# Mutating a minibinder against a Pseudonocardia MarR regulator

The target is a MarR family winged helix-turn-helix transcriptional regulator from Pseudonocardia.

Target sequence: MQAESPPADEPVPTLLSLFRHATRQMAGELLSRLAEAGYEGITLSAHLVFESLPPGGARLTSVAARIGMTHQAAGEVVSDLVLRGFLARVPDPADRRARLVVLTDDGRRLVRVALAEIAVIERSWLDGLAAAGLSGDLRATLRTTAGAGRSADRPRPGGAPDRHPGTLPADPGRPPG

Starting binder sequence: SEDDLKDFRSLFREALDEQAENSLKNGSTEEQVLEYAQQLADHYKNEPEEYRKIAEEVLEEFKEEFRRRMGQ

Structure prediction before any mutation:
């Protein structure tokens, strides 16, 4: 969509807020496209769970850690997806008390559709960003800036200020509607 | 160990039963339930022979009982 300048007396949105908005918009677009393809109610959380699963499956604790959710929240998402037939829980031969969350064939089919729709969404956003004057390889730049995908190495101290130079938080500036 | 294999056998049967129950609630046909069960067993195809064999045995027991319960 077209970028617009904020009013002169409105605070400049933080990058945190802008990335949050973009994520919500992309997730909403994915949800809508998946619904049109016959997959209702596939939320961002569900998509993140699918992205976290290696081919051999993963324990719920690993899923929760990878996507930054609590065990309870990840468990609720996984349980819904199991009930709907996209995931299954199977025993882990390496640990008799553990279960692995794995994709079913229906889950793999959903993931393939979702990845195709994500590619369409990404192209539209990248075209729009280019039209707004952004050049270069956004994906490569973000990967470099975000530290090569090692999310577990960054958020160690709970609630502690991060090491970026301090910018006072702006008002959220999010009116209803 | 032998206890590990017994636990695996029991837990895998539970996984098959759970998946079947959920699939039927979602409108899956009997044939689809059997296909899904096969796919779960195939998950272990690269595990040591002992686990792979048990998964195959449990799968066949599940299929036989499932067909009998469905009256097919």
């Amino acid at each position: 969509m077209q970028a617009e300048s904020p009013p002169a007396d409105e605070p400049v949105p933080t990058l945190l807020s802008l990335f949050r908005h973009a994520t919500r918009q992309m997730a909403g677009e994915l949800l809508s496209r998946l619904a049109e393809a016959g997959y209702e109610g596939i939320t961002l959380s569900a998509h993140l769970v699918f992205e976290s699963l290696p081919p051999g499956g993963a324990r719920l604790t690993s899923v929760a850690a990878r996507i930054g959710m609590t065990h309870q929240a990840a468990g609720e998402v996984v349980s819904d997806l199991v009930l709907r037939g996209f995931l299954a829980r199977v025993p882990d031969p390496a640990d008799r008390r553990a279960r692995l969350v794995v994709l079913t064939d229906d889950g793999r089919r959903l993931v393939r559709v979702a990845l195709a729709e994500i590619a369409v969404i990404e192209r539209s956003w990248l075209d729009g960003l280019a039209a707004a004057g952004l050049s270069g390889d956004l994906r490569a730049t973000l990967r470099t800036t975000a530290g090569a995908g090692r999310s577990a190495d960054r958020p160690r101290p709970g609630g502690a200020p991060d090491r970026h130079p301090g910018t006072l938080p702006a008002d959220p500036g999010r009116p209803p509607g | 160990s032998e206890d590990d294999l017994k636990d695996f056998r029991s837990l895998f049967r539970e996984a098959l039963d759970e998946q079947a129950e959920n699939s039927l609630k979602n409108g899956s046909t009997e044939e689809q339930v059997l296909e899904y069960a096969q796919q779960l067993a195939d998950h272990y195809k690269n595990e040591p022979e002992e686990y792979r064999k048990i998964a195959e045995e449990v799968l066949e027991e599940f299929k036989e009982e499932f067909r009998r319960r469905m009256g097919q």

All structures and effects described here come from computational prediction, and none has been measured.

1. What does S23A do at a position in the binder's first helix that has no steady contact with the target? The predicted effect is positive, and the mutation enters the parent sequence. A23 makes no steady contact either, so the interface does not explain the gain. Alanine favors helices and may help this one hold its shape.

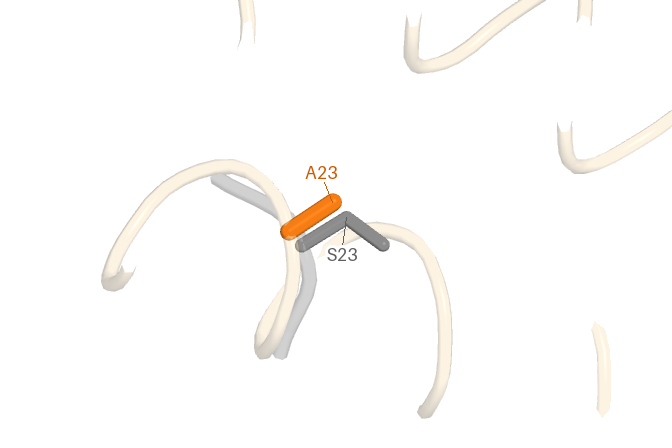
S23A, with no target residue near enough to draw; close-ups show old side chains in gray, new ones in orange and target residues in blue. The close-ups each come from a single predicted structure, whose polar contacts are dashed; the discussion ignores those that don't recur across predictions.

2. Binder loop residue S28 also lacks a steady partner, so what happens with S28K? The modelled interaction gets stronger, and K28 is kept. It forms a salt bridge with D106 on a target helix, probably because lysine supplies both the reach and the positive charge that serine lacks.

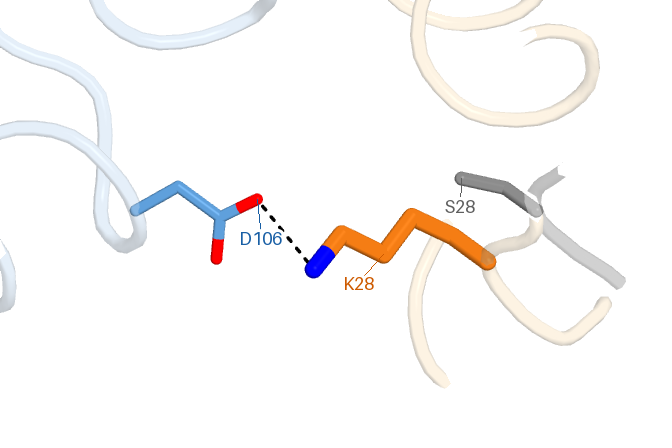
S28K with target residue D106.

3. How does D3E+N22W+Y51N fare, given that D3 grazes target R96, N22 hydrogen-bonds to the V82 backbone and rests on L83, and Y51 lies against P93? It is expected to be a much weaker binder and is dropped. The variant has no reliable placement on the target. Tryptophan might crowd the V82 and L83 site, or asparagine might leave P93 uncovered, but this step cannot separate the causes.

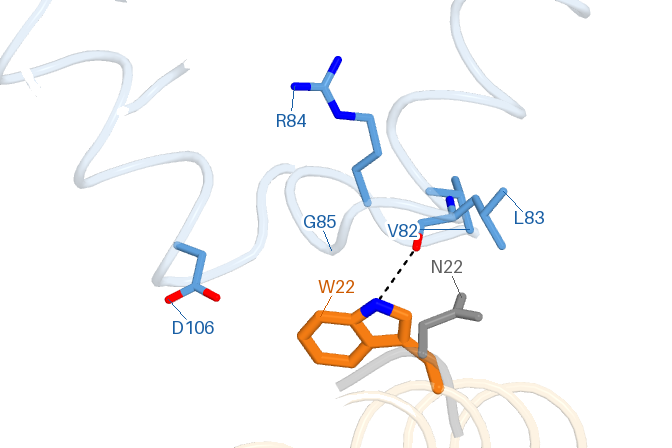
N22W near target residues V82, L83, R84, G85 and D106.

4. What if Y51K replaces the third-helix tyrosine that sits against target P93? The predicted effect is negative, so Y51 stays. Lysine still touches P93 and adds a hydrogen bond to its backbone. A flexible chain is probably a poorer partner for proline than a flat aromatic ring, even with that bond.

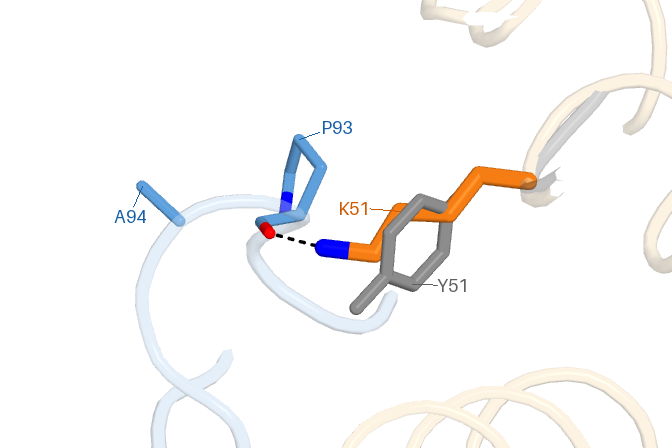
Y51K with target residues P93 and A94.

5. What does D3E do alone, near the binder's N-terminus, where D3 only brushes target R96? The modelled interaction is essentially unchanged, and the parent sequence stands. E3 remains marginal to R96, while binder E35 now lies near the like-charged target D105. This suggests that D3E was not the main problem in step 3.

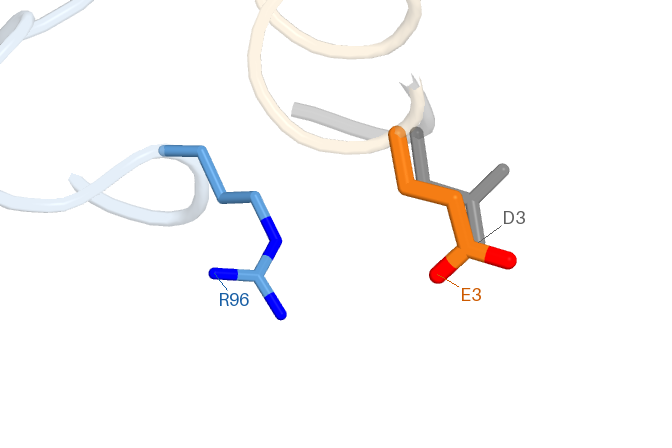
D3E with target residue R96.

6. E18, in the first helix, forms a salt bridge with target R89, so where does E18L lead? The variant is expected to be a weaker binder and is set aside. Leucine cannot pair with arginine and only skims V82, apparently too little to make up for the lost charge pair.

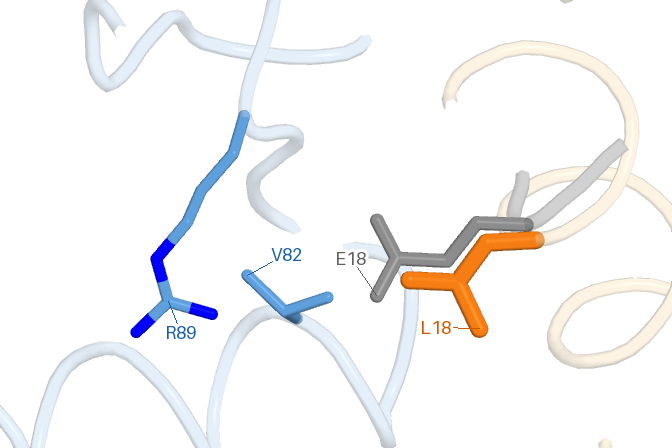
E18L with target residues V82 and R89.

7. What comes of A15L+E47Q, when first-helix A15 packs against target V90 and loop residue E47 against P93? The predicted effect is strongly negative, with no dependable pose, and neither mutation is kept. Glutamine is about the size of glutamate, so the likelier cause is a leucine too bulky for the space against the target strand. Neither mutation is tested alone.

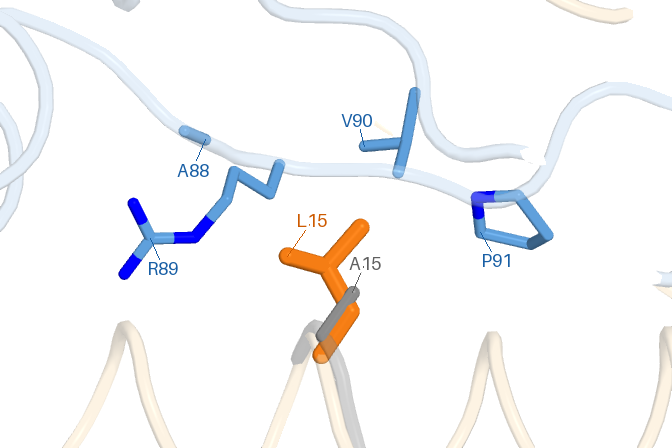
A15L laid onto the parent's pose, with target residues A88, R89, V90 and P91.

8. Both E47 and Y51 touch target P93, so what is the effect of E47F+Y51F? The prediction is about level, and the parent sequence is retained. Both phenylalanines rest on P93, which binder F8 now reaches too. In this pairing, the charge at 47 and the hydroxyl at 51 seem dispensable.

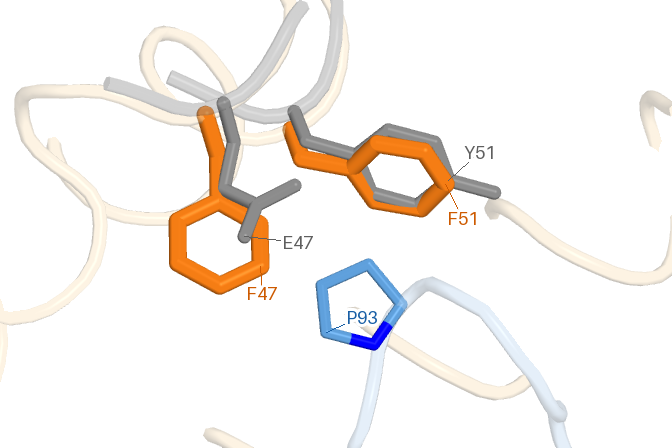
E47F+Y51F around target residue P93.

9. How does F8M affect a first-helix position whose ring lies against target P91? The modelled interaction gets weaker, so F8 remains. Methionine hardly reaches P91, and binder Y44 loses its contact with target V90. The rigid ring may both cover the proline and help position neighboring side chains.

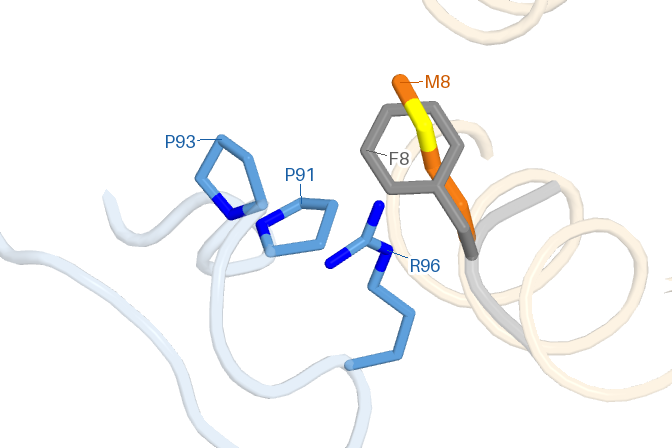
F8M with target residues P91, P93 and R96.

10. Y44, in the second helix, contacts target V90, P91 and P93 and hydrogen-bonds to the P91 backbone, so what follows from Y44L? A much weaker binder is expected, and the mutation is discarded. No trustworthy pose emerges. Leucine has neither the broad ring nor the hydroxyl, which suggests that tyrosine anchors the interface through one or both.

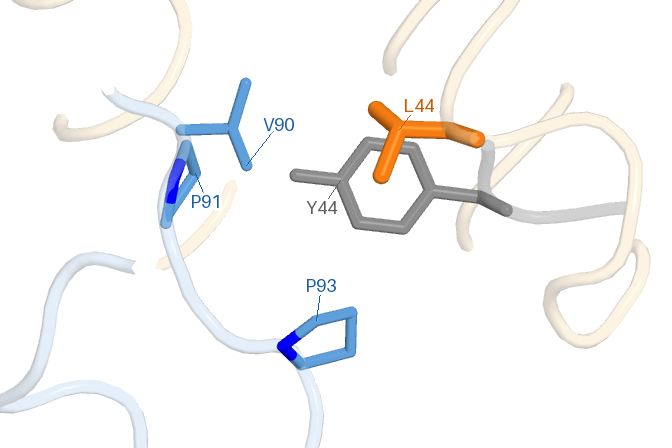
Y44L with target residues V90, P91 and P93.

11. What happens when D7M removes a first-helix aspartate that packs against target R96 and forms a salt bridge with it? The predicted effect is neutral, and D7 stays. Methionine keeps the packing without the charge pair. This bridge may matter less because binder D4 also pairs with R96 in the starting design.

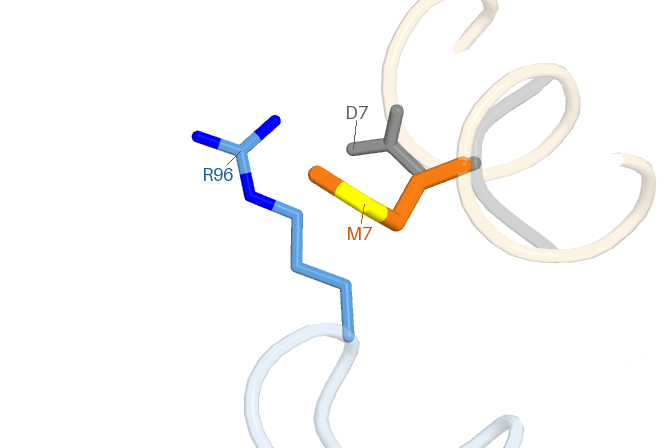
D7M with target residue R96.

12. What does F12Y do by adding a hydroxyl to another first-helix ring on target P91? The modelled interaction gets weaker, and F12 is retained. Tyrosine still meets P91, but binder L40 loses contact with target A88. The hydroxyl may fit poorly in this hydrophobic cluster and displace its neighbors.

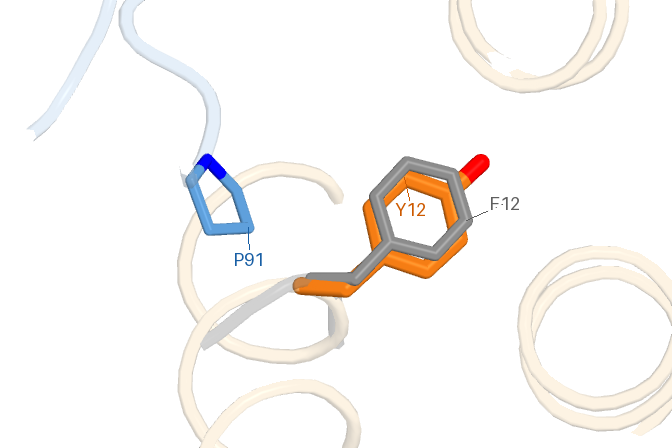
F12Y with target residue P91.

13. In the second helix, Y36 touches and hydrogen-bonds to target D106 while H43 rests on G56 and V102, so how does Y36G+H43I turn out? It is expected to be a stronger binder and becomes the parent sequence. G36 has no steady contact, I43 packs against V90 and V102, and binder Q39 gains a hydrogen bond to the target's L103 backbone. Isoleucine plausibly suits the valines, and losing the tyrosine may let the helix settle differently, but neither mutation can be credited alone.

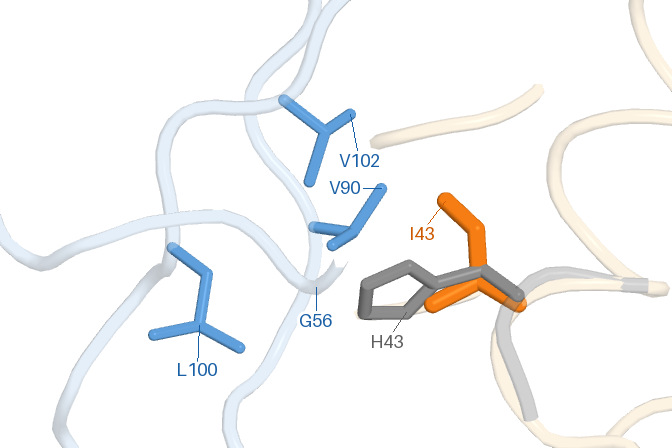
H43I with target residues G56, V90, L100 and V102.

14. What about L11G+E50P+E64K, where first-helix L11 packs against target P91 and the third-helix glutamates have no steady target contact? The predicted effect is strongly negative, and all three are dropped. G11 only grazes P91 and R99, while P50 and K64 make no steady contact. Lost packing is a plausible cause, though glycine and proline can also destabilize helices.

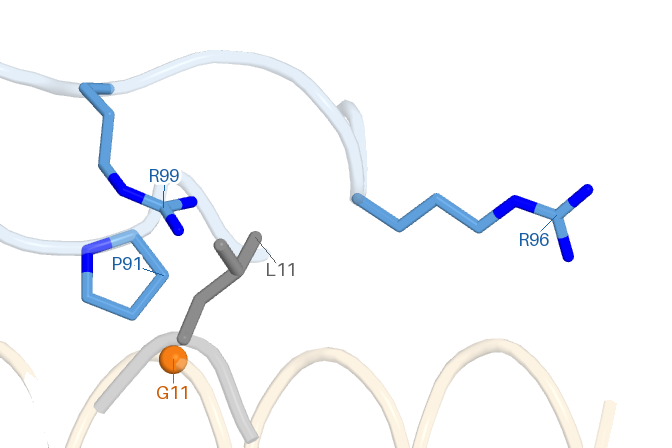
L11G with target residues P91, R96 and R99.

15. How does D3E+Q19F+Q39V compare, given that D3 brushes target R96, first-helix Q19 has no steady partner, and Q39 bonds to the L103 backbone and touches D105 and R108? The modelled interaction gets stronger, and all three are carried forward. E3 stays marginal, F19 gains packing on target T104, and V39 keeps only the D105 contact. D3E alone was neutral in step 5, so the gain probably comes from the other mutations, perhaps through the new ring contact.

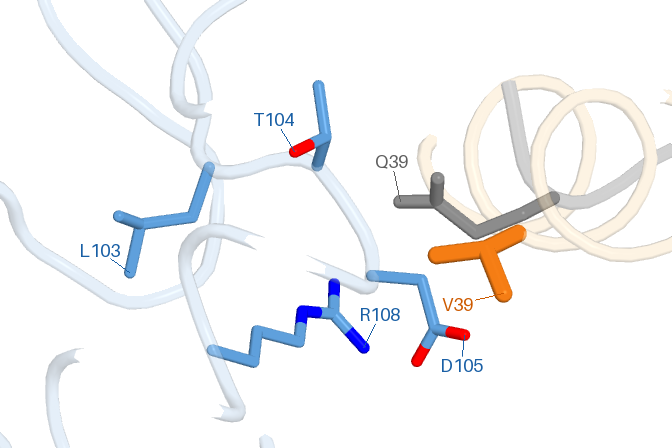
Q39V with target residues L103, T104, D105 and R108.

16. With D7 paired to target R96, L11 on P91 and F19 on T104, what does D7S+L11R+F19Y change? The predicted interaction is much the same, so the parent sequence holds. S7 still touches R96, and Y19 still touches T104. R11 keeps the P91 packing, probably through its long hydrocarbon stem, and hydrogen-bonds to the R96 backbone. Its closeness to the positive R99 may offset any benefit.

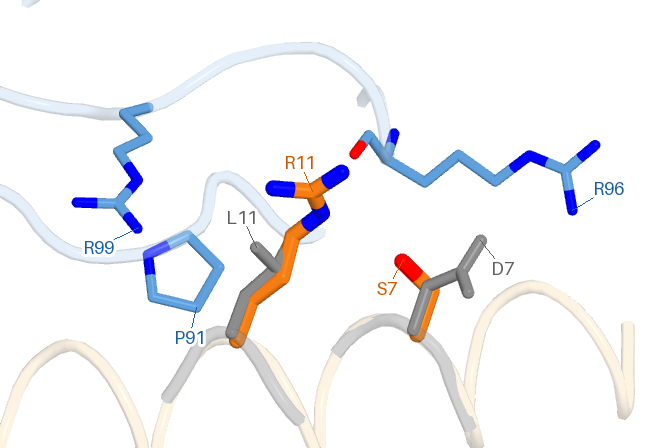
L11R and D7S with target residues P91, R96 and R99.

17. What results from V39S+L40V in the second helix, where V39 packs against target D105 and L40 against A88? No clear change is predicted, and the pair is not adopted. S39 hydrogen-bonds to D105 and R108, while the shorter V40 only skims A88 and V90. The added polar contacts may balance the reduced packing.

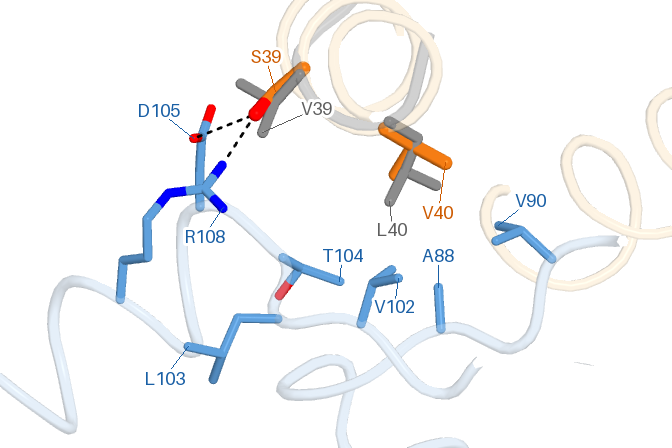
L40V and V39S with target residues A88, V90, V102, L103, T104, D105 and R108.

The best design carries D3E+Q19F+S23A+S28K+Y36G+Q39V+H43I. It has a confidently modelled interface and is expected to be a much stronger binder than the starting design.

Final binder sequence: SEEDLKDFRSLFREALDEFAENALKNGKTEEQVLEGAQVLADIYKNEPEEYRKIAEEVLEEFKEEFRRRMGQ

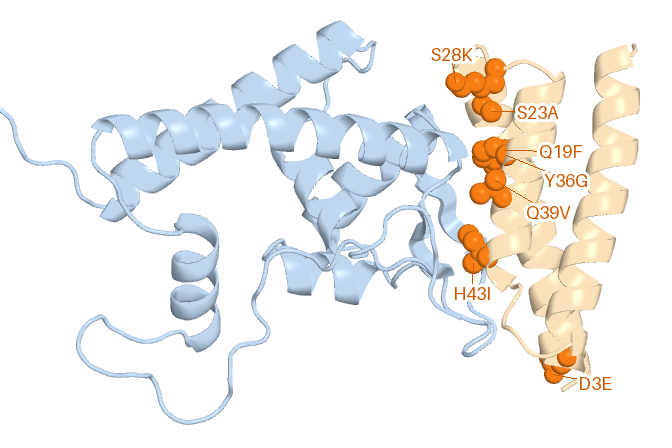
The final complex, with the target in pale blue, the binder in pale orange and side chains that differ from the start as orange spheres.

The predictions favor a binder that covers the target's V90, P91 and P93 with aromatic and hydrophobic side chains. That means tyrosine at binder position 44 with its backbone hydrogen bond, phenylalanine at 8 and 12, an aromatic ring at 51, a side chain long enough to reach P91 at 11, and probably a small residue at 15. I43 on target V102 and F19 on T104 extend the packing, although each arrived with other mutations.

Around this patch, the predictions favor binder E18 opposite target R89, K28 opposite D106, and alanine at the noncontacting position 23. The final model also retains salt bridges from binder D4 to R96 and E14 to R99, and hydrogen bonds from N22 and N26 to the target backbone, though none is tested alone. Binder positions 3, 7, 39 and 47 appear more tolerant. The predictions argue against replacing the rings at 8, 44 or 51 with nonaromatic chains, adding a hydroxyl at 12, or removing the charge at 18. Less certainly, they disfavor bulk at 15 or 22, glycine at 11 and proline at 50.